Editing a nanobody against stage IV sporulation protein H

The starting design is a nanobody of 122 residues that sits with all three CDR loops against its target, stage IV sporulation protein H from Myroides (possibly just one domain of it). Structures and binding outcomes alike are computed, so experiments might tell a different story.

Target sequence: MTRYVILSVLFFAAVSCKKGEVQKEPFGLEGVMEDYHVLLEAVNHQDDKMYVVNFWATWCVPCVKELPDFVQLYNENKERTDFEMVLVSLDRARDFETKVKPFVTAHQLTPPVVVLADVKRMNEWIPAIHKSWSGAIPATAIYKNGKQVYFHEGILTYDELKKLTQ

Starting nanobody: QVQLQESGGGLVQAGGSLRLSCAASGSISSIKGGGWYRQAPGKEREFVATIGFLGFTKYADSVKGRFTISRDNAKNTVYLQMNSLKPEDTAVYYCAVGLRLVPTGRDDFAYWGQGTQVTVSS

Residues are numbered sequentially along each chain, without an antibody numbering scheme. In CDR1, Lys32 rests against the target's His45 and forms a salt bridge with its Asp47. In CDR2, Phe53 and Leu54 lie on a target helix at Val38, Glu41 and Ala42, Phe56 covers target residues Glu30 to Met33 and Val114, and Lys58 pairs with that same Glu30. In CDR3, Arg100 hydrogen-bonds to the target backbone at Lys78, Arg80 and Phe83 and pairs with its Glu84, while Leu101 nestles against the target's Tyr51 and Glu84.

Each candidate is made from, and compared with, the best design so far, called the template.

1. What does L99P, in CDR3, do? Prediction: binding is essentially unchanged. Leu99 makes a backbone hydrogen bond to the target's Lys49, and Pro99 keeps it. Proline lacks a backbone NH but can still accept a bond through its carbonyl, so the leucine side chain appears dispensable. The starting design remains the template.

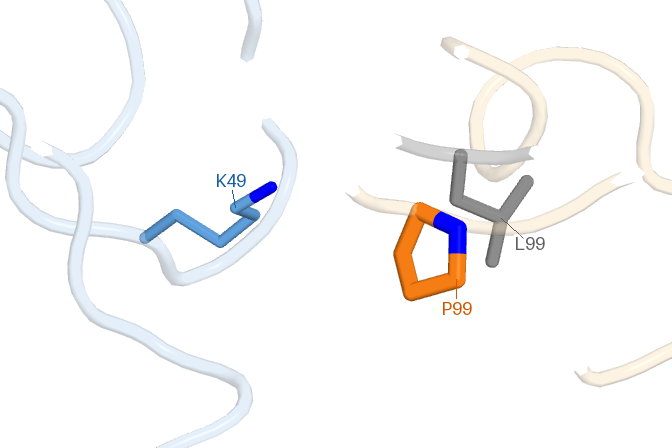
L99P beside the target's Lys49, with the old side chain in gray, the new one in orange and the target in blue. These views use one predicted model apiece and draw its polar contacts as dashes; the description keeps to bonds found in a majority of the models.

2. How does the design fare with F53P and F56R, both in CDR2? Prediction: the candidate is a far poorer predicted binder. Pro53 only grazes the target's Glu30 and Ala42, where Phe53 lay against the helix. Arg56 gains a salt bridge to the target's Glu25 and a hydrogen bond to its Leu29 backbone, but leaves Gly31, Val32, Met33 and Val114. The pose shifts, and the binder's Lys58 loses its salt bridge. New polar bonds seem a poor trade for two aromatic rings, though neither edit can be blamed alone. Both are dropped.

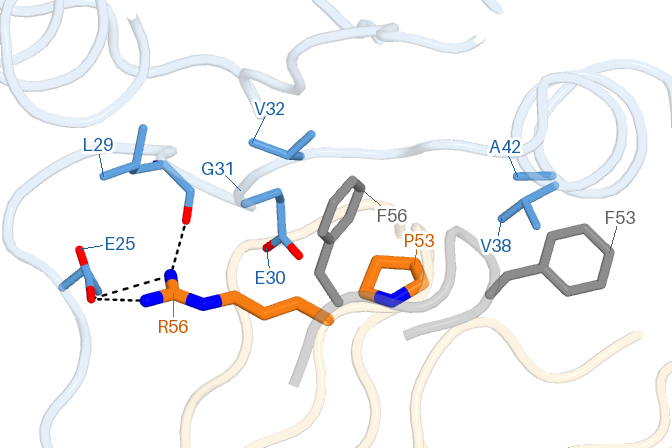
F53P and F56R among target residues including Glu25, Leu29, Glu30 and Ala42.

3. What follows from S29L in CDR1 together with L101D in CDR3? Prediction: a large predicted loss. The nanobody adopts a different pose. Ser29 only brushed the target's His45, and Leu29 finds no lasting contact. Asp101 gives up leucine's packing against the target's Tyr51 and Glu84, along with the backbone bond to Glu84. Placing a carboxylate beside that glutamate is a plausible cause, but the edits are not separated. The template stands.

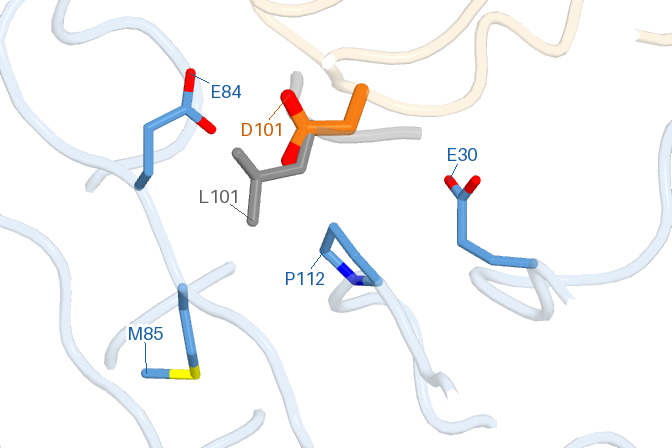
L101D near the target's Glu30, Glu84, Met85 and Pro112, with the template superimposed on the candidate's pose.

4. Suppose F56M in CDR2 is paired with L99P in CDR3? Prediction: the candidate is about level with the template in modelled binding. Met56 keeps the target's Glu30 and Val114 and adds Leu29, while letting go of Gly31 to Met33. Pro99 again holds its backbone bond. The binder's Lys58 loses its salt bridge, but its Ile28, Lys32 and Phe53 pick up contacts. A flexible nonpolar chain can apparently stand in for the ring. Neither edit is kept.

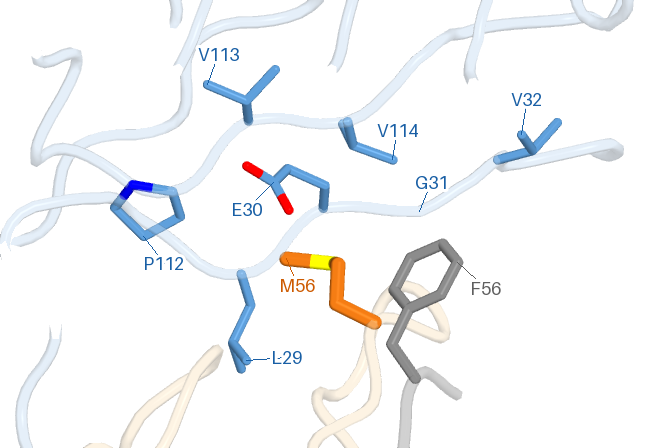
F56M with the target's Leu29 to Val32 and Pro112 to Val114.

5. What is the effect of T104R, in CDR3? Prediction: this candidate is a better predicted binder. Thr104 lightly touches the target's Val22 and Lys24. The longer Arg104 skims a wider area, including the target's Glu21, Glu30 and Thr110 to Pro112. A positive charge may suit the nearby glutamates, but no firm contact appears to explain the gain. T104R enters the template.

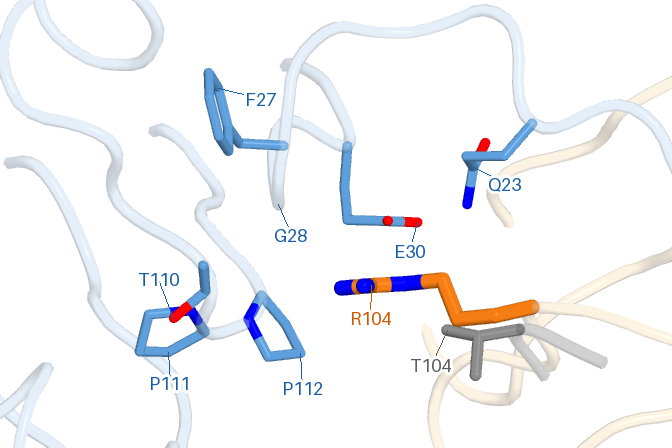
T104R among target residues including Gln23, Phe27, Glu30 and Thr110 to Pro112.

6. What happens with R100K and L101Y, neighbors in CDR3? Prediction: a large predicted loss. The candidate cannot be placed reliably on the target, so its contacts are unknown. In the template, Arg100 bonds to the target backbone at Lys78, Arg80 and Phe83, and Leu101 fits against the target's Ala42, Tyr51 and Glu84. Lysine keeps the charge but lacks arginine's broad fan of hydrogen-bond donors, and tyrosine needs more room than leucine. Either could be responsible, and both are discarded.

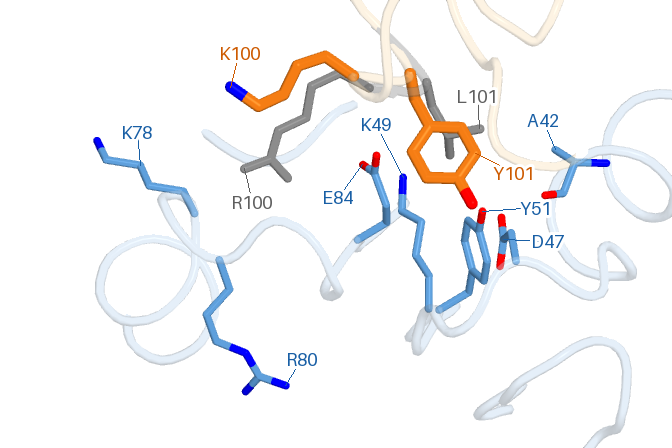
R100K and L101Y laid onto the template's pose, near the target's Ala42, Tyr51, Lys78, Arg80 and Glu84.

7. How do I28V and K32R, both in CDR1, work out? Prediction: together they bring a predicted gain. Position 28 has no persistent target contact before or after. In the template, Lys32 hydrogen-bonds to the target's His45 and pairs with its Asp47. Arg32 instead lies against the target's Ala42 and His45 and hydrogen-bonds to its Ala42 backbone and Tyr51. Linking the helix to a strand makes arginine the likelier contributor, although it is not tested alone. Both edits are carried forward.

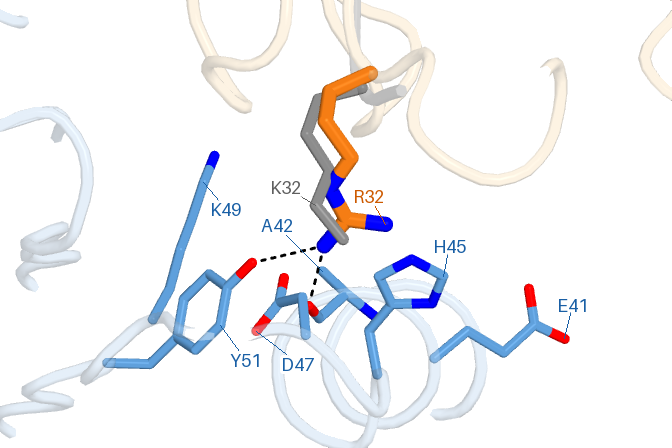
K32R with the target's Glu41, Ala42, His45, Asp47, Lys49 and Tyr51.

8. What does R32L do at that same CDR1 position? Prediction: it makes a poorer predicted binder. Leu32 rests against the target's His45 and Lys49, but its side chain cannot replace arginine's hydrogen bonds to Ala42 and Tyr51. The binder's Leu101 also loses touch with those two residues. This suggests that the site rewards hydrogen-bond donors over nonpolar packing alone. Arg32 stays.

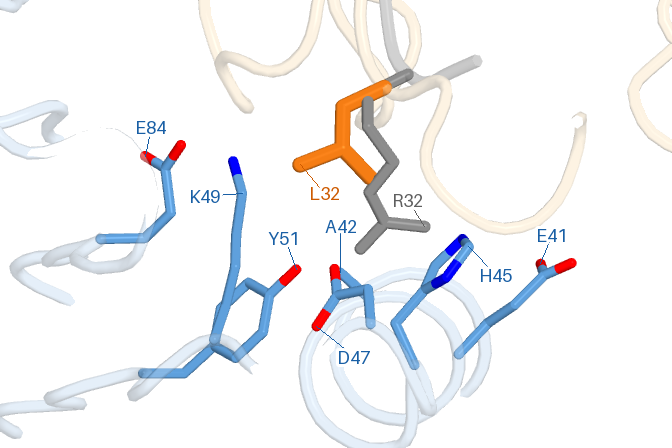
R32L near the target's Ala42, His45, Lys49 and Tyr51.

9. What about L101F, in CDR3? Prediction: the predicted loss is large. Phe101 keeps leucine's contacts with the target's Ala42, Tyr51 and Glu84, including the backbone bond, so these do not explain the result. Elsewhere a few contacts are gained, but the binder's Ser29 loses its backbone bond to the target's His45, and its Arg32 loses the Ala42 bond and the His45 packing. The larger ring may push CDR1 out of place. Leu101 is retained.

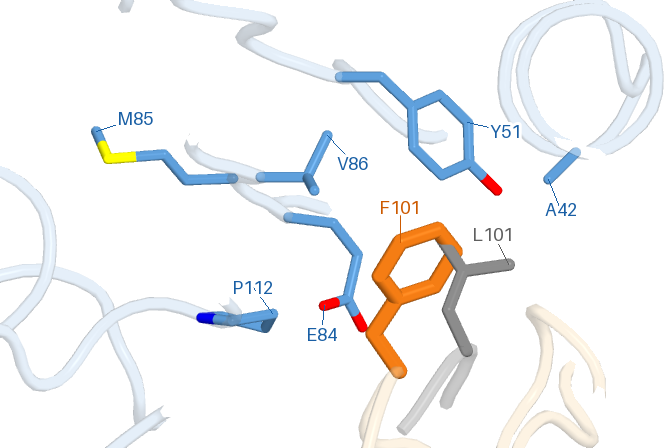
L101F among the target's Ala42, Tyr51, Glu84 to Val86 and Pro112.

10. What comes of reversing a CDR3 charge with R104E? Prediction: the candidate is a poorer predicted binder. In the current template, Arg104 hydrogen-bonds to the backbone of the target's Thr110. Glu104 swaps this for a salt bridge with the target's Lys24, which seems not to compensate. With threonine also trailing arginine, the position appears to favor a long, positively charged donor. The template keeps Arg104.

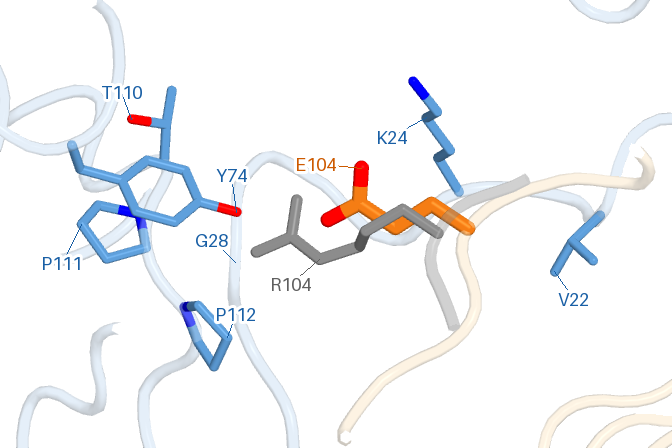
R104E with target residues including Val22, Lys24 and Thr110 to Pro112.

11. How does L101I, in CDR3, compare? Prediction: no clear change in binding. Ile101 keeps the target's Ala42 and Tyr51 and the backbone bond to Glu84, though it no longer packs against that glutamate. The pose shifts, and the binder's Arg104 moves its hydrogen bond from the target's Thr110 to the Lys78 backbone. An aliphatic side chain of leucine's size seems to fit where phenylalanine does not. The edit is not adopted.

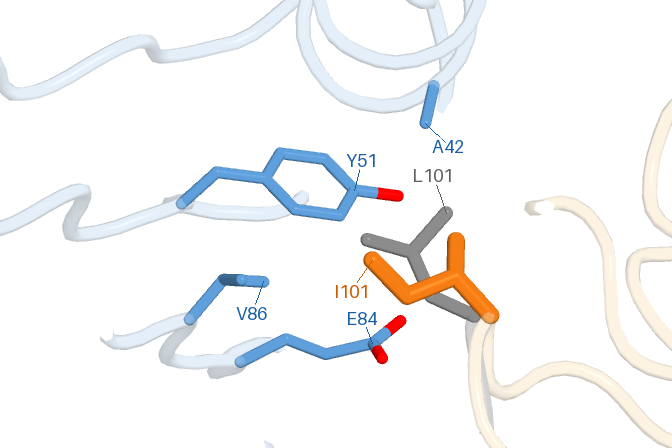
L101I beside the target's Ala42, Tyr51, Glu84 and Val86.

12. What results from L54M in CDR2 with L99P in CDR3? Prediction: the pair yields a better predicted binder. Leu54 touches the target's Met33 and Val38, and Met54 extends to its Ala42 and Val114 as well. Pro99 preserves the bond to the target's Lys49, and the binder's Phe47 and Lys58 add contacts with the target's Gln23 and Glu25, respectively. Since L99P alone was neutral in the starting design, the gain probably comes from methionine filling this nonpolar patch more fully. Both edits join the template.

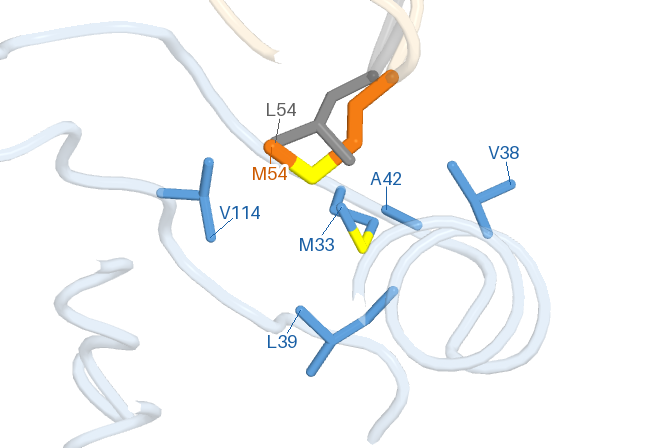
L54M against the target's Met33, Val38, Leu39, Ala42 and Val114.

13. What does K58N, in CDR2, do? Prediction: binding stays about the same. Lys58 lies against the target's Glu25, bonds to its Leu29 backbone and pairs with its Glu30, whereas Asn58 holds none of these. The contacts do not explain the even outcome, though exposed salt bridges often add little because water competes for both partners. The template is unchanged.

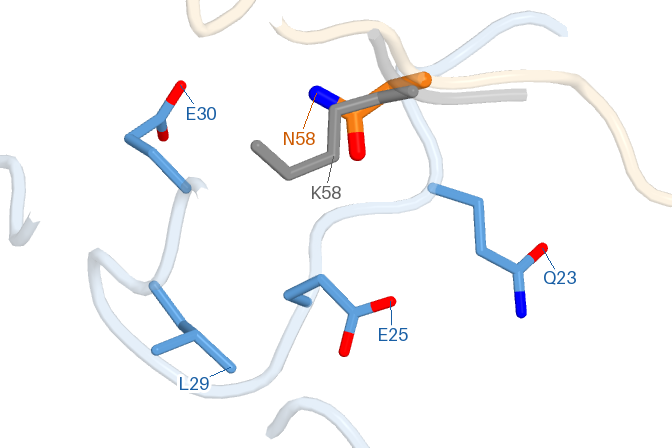
K58N near the target's Gln23, Glu25, Leu29 and Glu30.

14. How do T50A in CDR2 and R100P in CDR3 fare? Prediction: this is a much poorer predicted binder. Thr50 has no regular target contact, and Ala50 just brushes the target's Leu29. Pro100 loses arginine's bonds to the target backbone at Lys78, Arg80 and Phe83, merely grazing Glu84. The pose shifts, and the binder's Phe47, Phe53 and Lys58 each shed a contact. Losing the arginine is the likelier cause, though it is not isolated. Neither edit is kept.

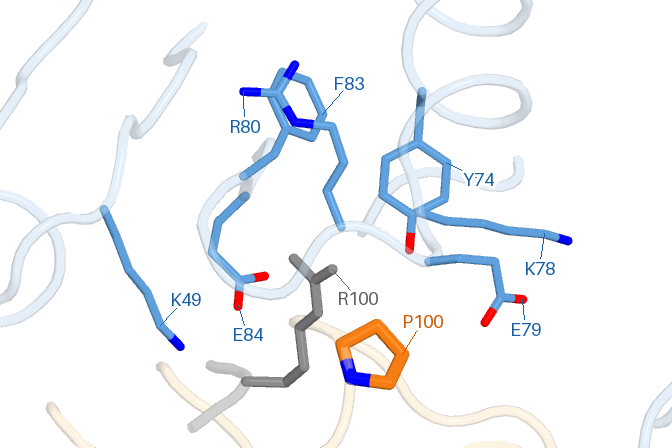
R100P with target residues including Lys78, Arg80, Phe83 and Glu84.

15. What happens with S29Y in CDR1 and F56Y in CDR2? Prediction: a large predicted loss. Tyr29 trades serine's backbone bond to the target's His45 for packing against His45 and Gln46 and a bond to the Gln46 backbone. Tyr56 leaves the target's Glu30 to Met33 for Leu29 and Pro112 to Val114. The pose shifts, taking the binder's Met54 off the target's Val114 and breaking the Lys58 salt bridge. Extra bulk at 29 or the hydroxyl at 56 could be the trouble. Both are dropped.

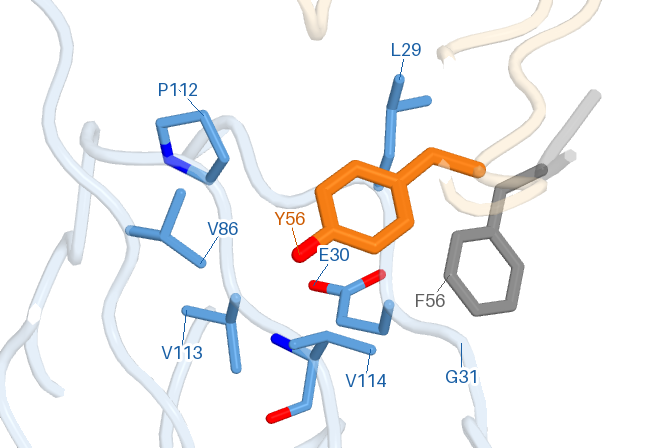
F56Y among the target's Leu29 to Gly31, Val86 and Pro112 to Val114.

The best design overall is candidate 12, which carries I28V, K32R, L54M, L99P and T104R. It is a far better predicted binder than the start, and its interface is modelled with confidence.

Final nanobody: QVQLQESGGGLVQAGGSLRLSCAASGSVSSIRGGGWYRQAPGKEREFVATIGFMGFTKYADSVKGRFTISRDNAKNTVYLQMNSLKPEDTAVYYCAVGPRLVPRGRDDFAYWGQGTQVTVSS

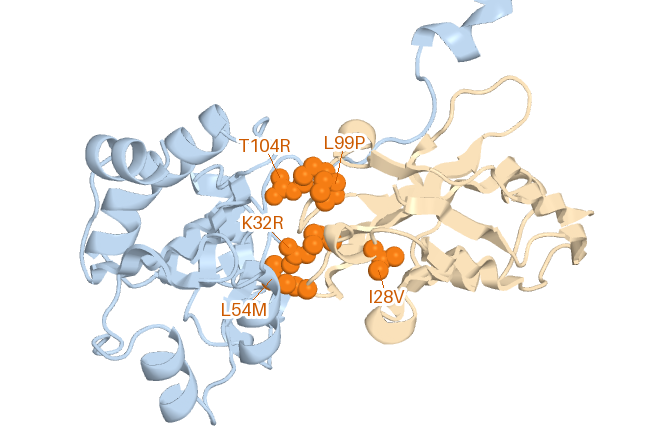
The whole final complex, with the target in pale blue, the binder in pale orange and side chains that differ from the start as orange spheres.

What does this target want from a binder? The predictions favor arginine at binder positions 32, 100 and 104, where it can donate hydrogen bonds to the target backbone at Ala42, around Lys78 to Phe83, and at Thr110, respectively. They favor leucine or isoleucine at 101, against the target's Ala42 and Tyr51. In CDR2 they favor a nonpolar face of Phe53, Met54 and phenylalanine or methionine at 56, covering the target's helix and neighboring strands. Position 99 accepts leucine or proline, and the Lys58 salt bridge appears optional.

The predictions argue against phenylalanine at 101, leucine at 32 and glutamate at 104. On evidence from paired edits only, they also discourage replacing Arg100, aspartate or tyrosine at 101, proline at 53, arginine or tyrosine at 56, and bulky side chains at 29.